The target was a bacterial toxin of the RelE/ParE family, from a type II toxin-antitoxin system.

Target sequence: MADRRPNYKVLPLPIVQKWATKKLSTAQLREGIKLVRQLRFYPAVPDLKIERCGDGLKIDIEHSSIGQQGWLRAVFCVDEKSKTIYVVHLFWKKTNAILVADRVLADQRISALKHALTRGQKPWR

Starting minibinder: MSDEEFRDIIEIAAAFFGDPETTRFLRELRKMKDRKEAEEYIEEYERFDLSPNLKILIEVLKEFLKE

The predicted pose of the binder on its target:
Amino acid sequence: MADRRPNYKVLPLPIVQKWATKKLSTAQLREGIKLVRQLRFYPAVPDLKIERCGDGLKIDIEHSSIGQQGWLRAVFCVDEKSKTIYVVHLFWKKTNAILVADRVLADQRISALKHALTRGQKPWR
Amino acid sequence: MSDEEFRDIIEIAAAFFGDPETTRFLRELRKMKDRKEAEEYIEEYERFDLSPNLKILIEVLKEFLKE
């Protein structure tokens, strides 16, 4: 008896889905899938370095030897009512510091997401 | 990898691919009873003229299946 169940489902917003499939290599998508698989067990994810980012949380997806795009960063927020982690922004990390534009965009998407959830709207449609 | 792990990967891949063609492919793939049947389905489906997104998805899935 070792059935471990995830705590959360993980859903990238549609705009993030489109960006990821257009911009990421196969290797980067594979690493993203591995990351999401771990993230479903949040907060019991000791191997993931999760830090606050504005109104959300961020995590870096390790740059592999494939591609010279730099590190990939994801910003997400947690909705406890639906047990869903929403990935609201995905972008190339050029430095350790987050750019103000990326933080502002992520916060705007979190605000819009929370508003839609209050009205019962599914943001992934 | 186990059948359970592969099914997790299918579910997560569905969250990254929202276009109708990849969504239908993943829905059919989830119906396969085990990993071997899924591998056979992927191999047969590769013979079609695939959209760019579906080609990417299949390449990713095949890399996981090598584990």

Every structure and binding outcome described here came from computation, not measurement.

The first design, I to K at position 56, was predicted to bind the target more tightly than the starting binder. The isoleucine, in helix 4, had only grazed the target. The lysine packed against target S25 and L29 and hydrogen-bonded to the backbone of target T21 and L24, probably helping because its amino group could reach carbonyl oxygens. This design became the reference.

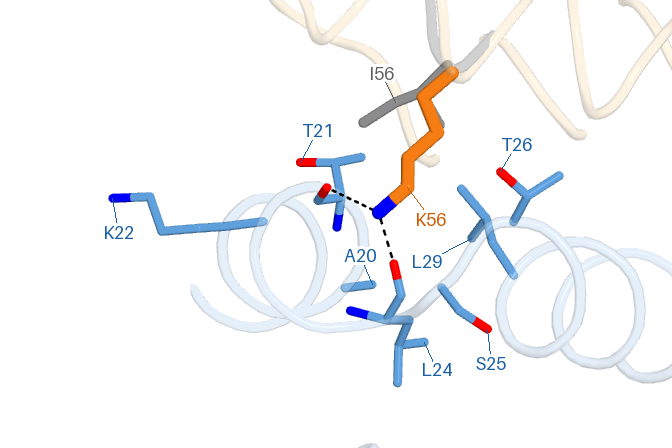
I to K at position 56 near target T21, L24, S25 and L29, with the old side chain gray, the new one orange and target residues blue. Dashes in these pictures mark polar contacts in a single prediction; the text counts only contacts that most of the models share.

With E to D at position 11 and E to L at position 63, the binder was expected to engage the target more readily. Position 11 made no lasting contact in either form. In helix 4, position 63 exchanged a salt bridge with target R30 for packing against target T26 and R30, while binder E67 lost its bridge to target K34. Nonpolar packing plausibly outweighed these losses, although neither replacement was tested alone. Both entered the reference.

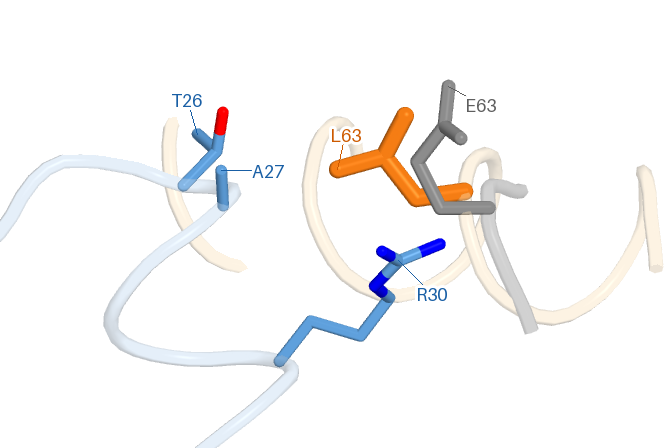
E to L at position 63, with target T26, A27 and R30.

Combining I to W at position 12 with A to D at position 13 greatly destabilized the modelled complex. In helix 1, I12 had rested against target I33, V36, R37 and R40, and A13 had brushed target I33. The variant could not be placed reliably, so crowding by tryptophan and an unfavorable charge from aspartate remained conjectures. Neither was kept.

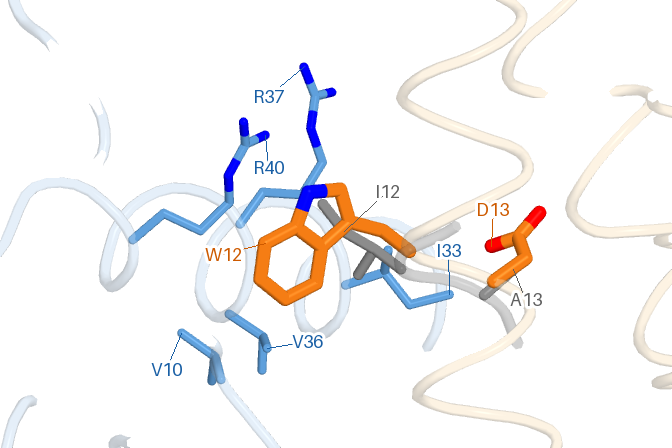
I to W at position 12 and A to D at position 13, with target I33, V36, R37 and R40.

When F to M at position 48 accompanied E to K at position 59, predicted binding stayed about level. Loop position 48 had no steady contact, and position 59 lay against target T26 with either charge, suggesting that charge mattered little there. The reference stood.

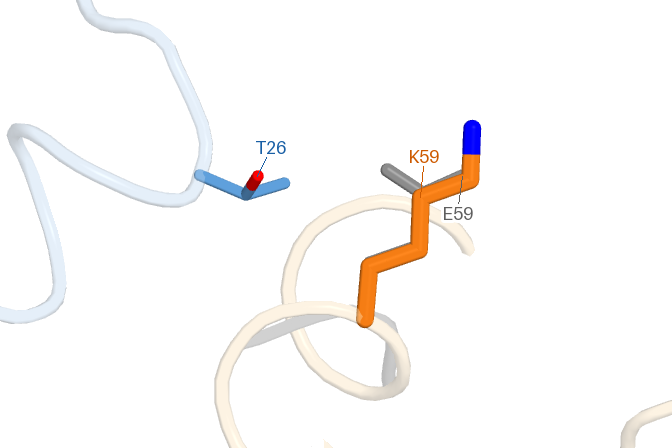
E to K at position 59, with target T26.

The design carrying F to D at position 64 and E to R at position 67 was predicted to bind far more loosely, and was discarded. Binder F64 had covered target R30, I33 and K34, whereas aspartate reached only R30, forming a salt bridge. The terminal replacement removed the bridge that binder E67 made to that arginine in the reference. The new ion pair apparently could not repay the combined losses.

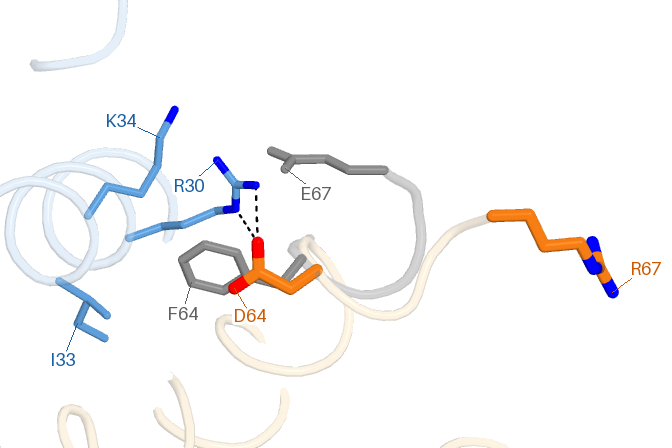
F to D at position 64 and E to R at position 67, with target R30, I33 and K34.

Given F to H at position 16 and V to N at position 60, the binder was expected to engage the target much less readily. Binder F16 had nestled among target P12, A20, I33 and V36, and binder V60 against target T26, L29 and R30. No dependable arrangement emerged, possibly because polar groups suited these largely nonpolar contacts poorly. The reference was retained.

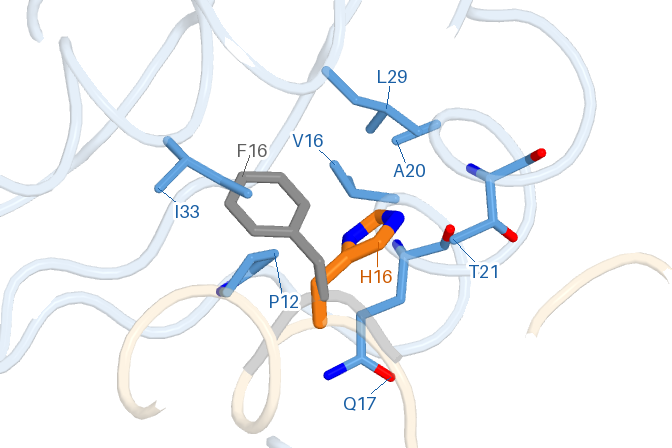
F to H at position 16, overlaid on the reference pose near target P12, A20 and I33.

Together, A to V at position 13 and V to I at position 60 destabilized the computed complex. Both larger side chains packed against target I33, but position 60 lost target T26 and R30, and binder L63 also lost target T26. The extra bulk may have shifted helix 4. Both replacements were dropped.

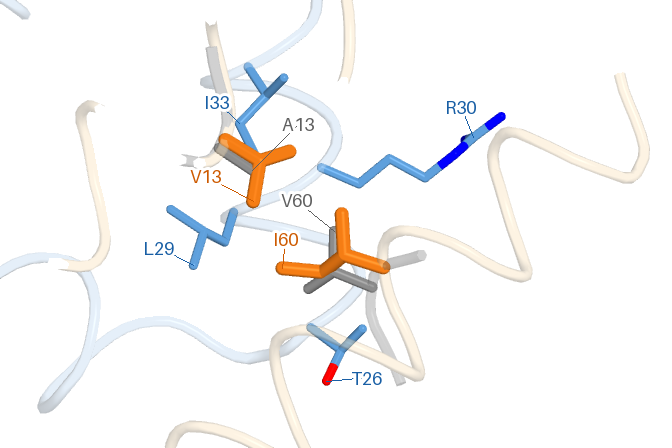
A to V at position 13 and V to I at position 60, with target T26, L29, R30 and I33.

After A to M at position 13 and E to L at position 67, predicted binding went down. Methionine met target I33 more fully than alanine had, but leucine gave up the salt bridge to target R30. Either crowding or the lost charge could have been responsible, and the reference did not change.

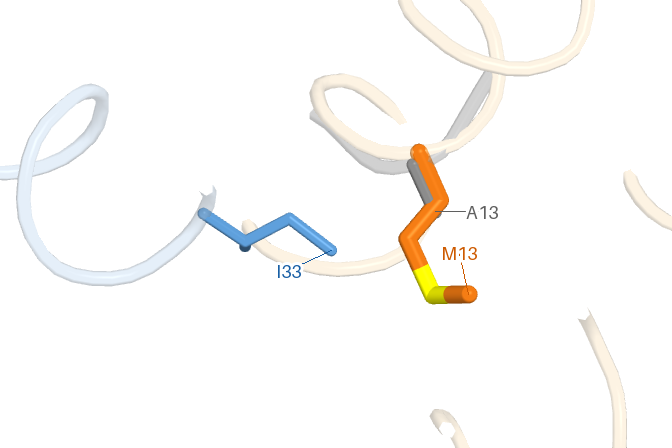
A to M at position 13, with target I33.

A design with E to Y at position 43 was predicted to bind much like the reference. Neither side chain at this helix 3 site had steady contact with the target, which probably explained the indifference. It was not adopted.

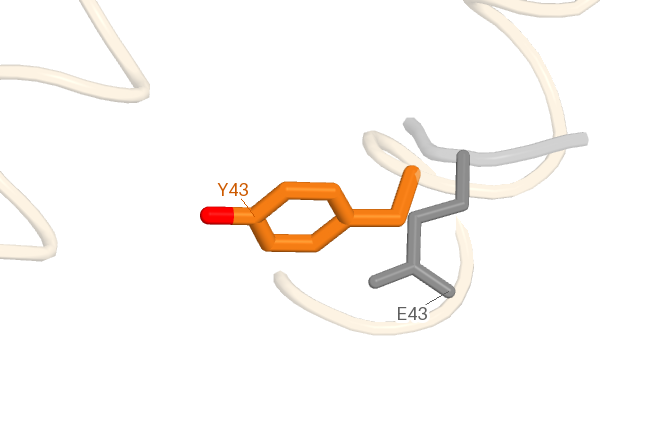
E to Y at position 43, with no target residue near enough to show.

With K to I at position 56 and F to W at position 64, the binder was expected to associate far less readily, and its placement was uncertain. The reversion removed the amino group that had bonded to the backbone of target T21 and L24. Tryptophan may also have fitted poorly against target R30, I33 and K34, but the effects could not be separated. The pair was rejected.

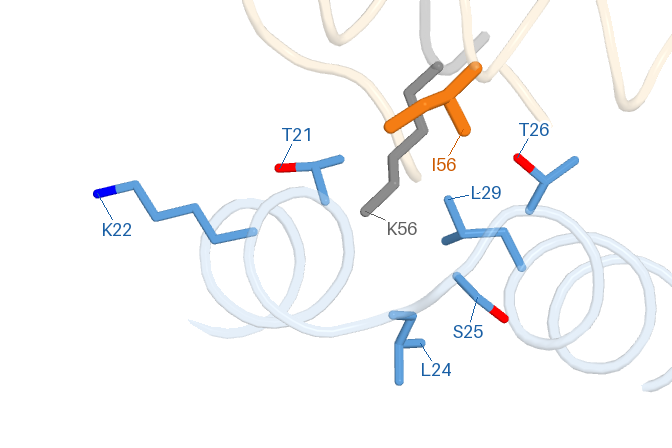
K to I at position 56, with target T21, L24, S25 and L29.

The pairing of D to S at position 8 with F to E at position 16 strongly destabilized the modelled complex, leaving no trustworthy binding geometry. Serine lacked the charge with which binder D8 had bridged to target R40, and glutamate would presumably have been costly to bury among target P12, A20, I33 and V36. Neither was carried forward.

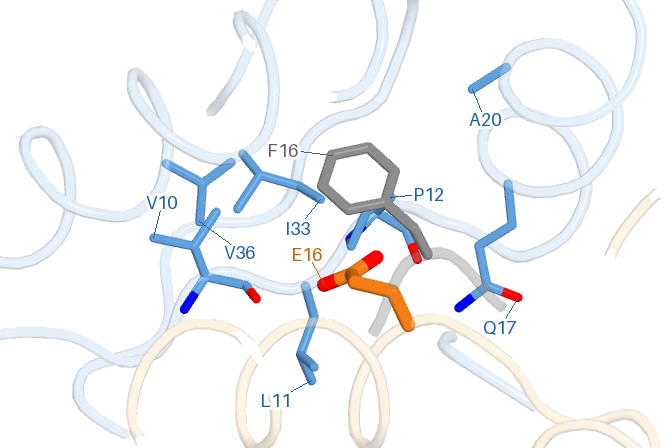
F to E at position 16, overlaid on the reference pose near target P12, A20, I33 and V36.

When D to H at position 8 was joined by I to L at position 9, computed binding fell sharply. Histidine touched target P6 instead of pairing with target R40, and binder V60 lost contact with target R30. Position 9 only skimmed target I33 either way. The missing salt bridge was a plausible but unisolated cause, and the reference stood.

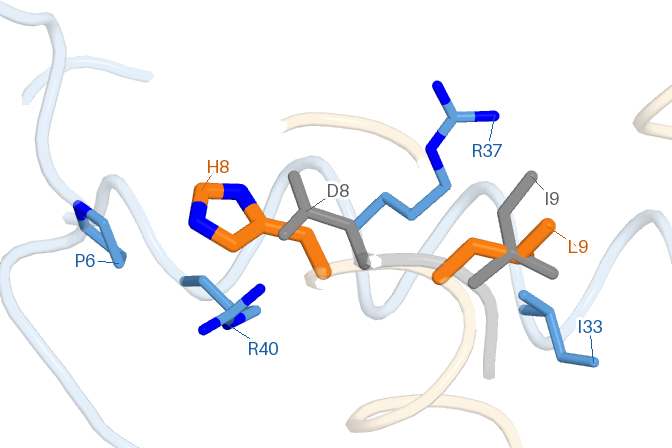
D to H at position 8 and I to L at position 9, with target P6, I33, R37 and R40.

The design with E to L at position 4 and I to W at position 12 was predicted to bind far more loosely, with no reliable docking, and was set aside. Binder E4 had made no persistent contact. As tryptophan at position 12 had again accompanied a large loss, it seemed too bulky for the target helix bearing I33, V36, R37 and R40.

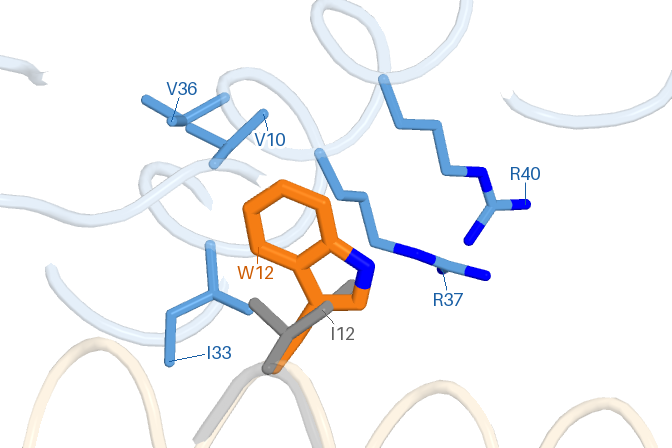
I to W at position 12, with target I33, V36, R37 and R40.

Carrying D to N at position 8 and F to Y at position 16, the binder was expected to engage the target much less readily. Its placement was unresolved despite the modest changes in shape. Asparagine removed the charge facing target R40, and tyrosine may have pushed a hydroxyl into the nonpolar patch around target A20 and I33. Both were discarded.

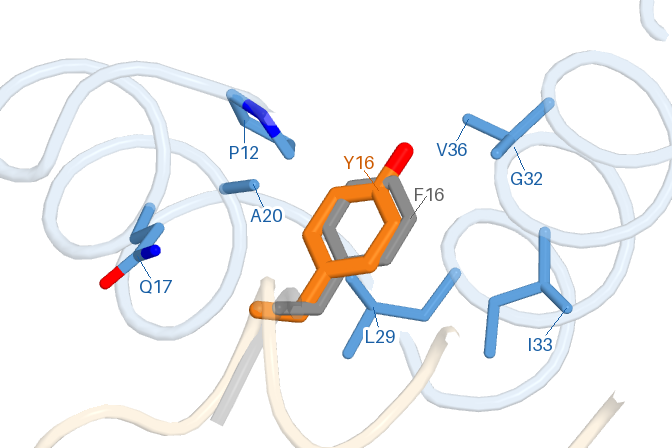
F to Y at position 16, with target P12, A20, I33 and V36.

Introducing I to R at position 9 and F to L at position 16 severely destabilized the predicted complex. Arginine gained packing against target I33, but leucine kept only that same partner, losing target P12, A20 and V36. Binder L63 also parted from target T26. Hydrophobicity without the ring's reach appeared insufficient, although arginine may have contributed. The reference was kept.

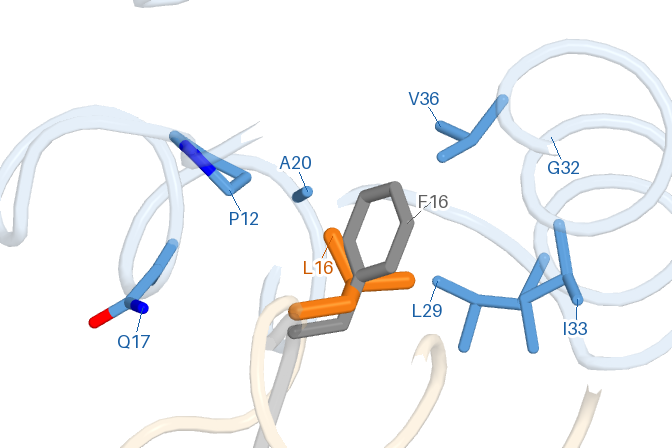
F to L at position 16, with target P12, A20, I33 and V36.

With I to A at position 12 and G to S at position 18, predicted binding went up. Alanine retained target V36 and R37 while releasing I33 and R40. The loop serine hydrogen-bonded to target Q17, which glycine had scarcely reached, although binder A15 lost its backbone bond to that residue. Binder I9, A15 and F16 gained packing against target R37, P12 and G32, respectively. A smaller side chain may have let helix 1 settle closer, but the gain could only be assigned to the pair. This design became the reference.

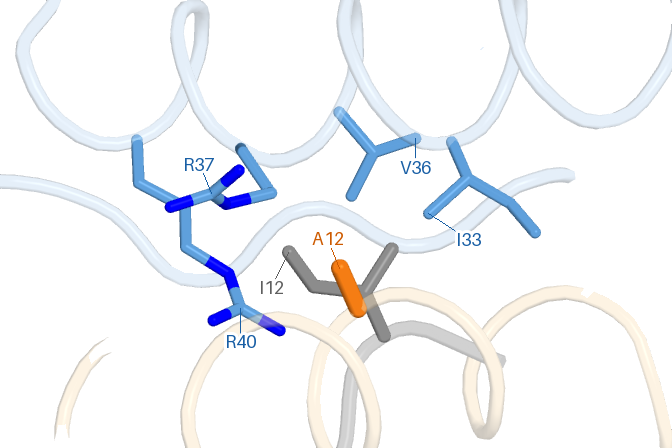
I to A at position 12, with target I33, V36, R37 and R40.

A design with L to V at position 50 and N to Q at position 53 was predicted to bind about as tightly as the reference. Loop position 50 held no stable contact, and position 53 in helix 4 lost only a glancing touch with target T21, apparently of little value. Neither replacement was kept.

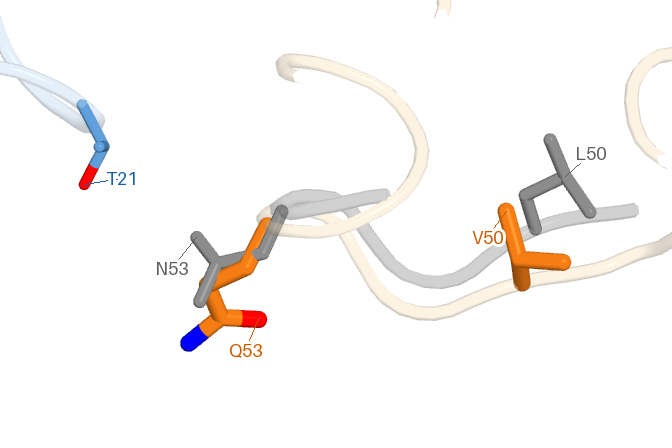
L to V at position 50 and N to Q at position 53, with target T21.

The best design overall carried D11, A12, S18, K56 and L63. It had a confidently modelled interface and was predicted to bind far better than the starting binder.

Final sequence: MSDEEFRDIIDAAAAFFSDPETTRFLRELRKMKDRKEAEEYIEEYERFDLSPNLKKLIEVLKLFLKE

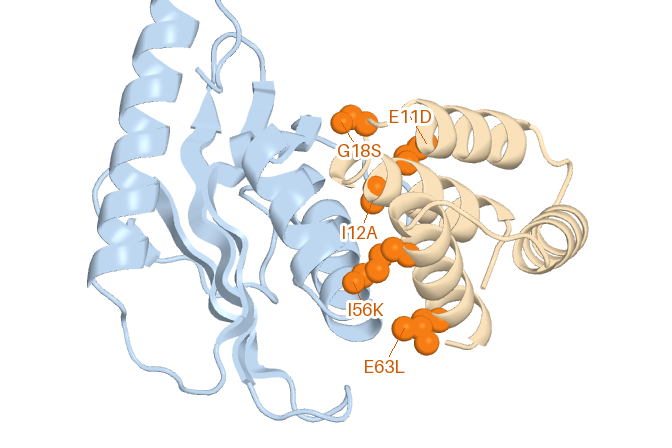
The whole final complex, with the target pale blue, the binder pale orange and side chains differing from the start as orange spheres.

For this target, the predictions favored a nonpolar core supplied by binder helices 1 and 4. Phenylalanine at position 16 spanned the patch around target P12, A20, I33 and V36, while binder V60, L63 and F64 covered the target helix from T26 to K34. Around that core, they favored an acidic residue at position 8 facing target R37 and R40, lysine at position 56 reaching the backbone of target T21 and L24, and a small residue at position 12 together with serine at position 18 bonding to target Q17.

The features to avoid were inferred from paired replacements: added bulk at positions 12, 13, 60 and 64, polar groups in the core, any of the tested substitutes for binder F16, and loss of the negative charge at position 8 or, less certainly, 67. Replacements at binder positions 43, 48, 50, 53 and 59 made little difference to predicted binding.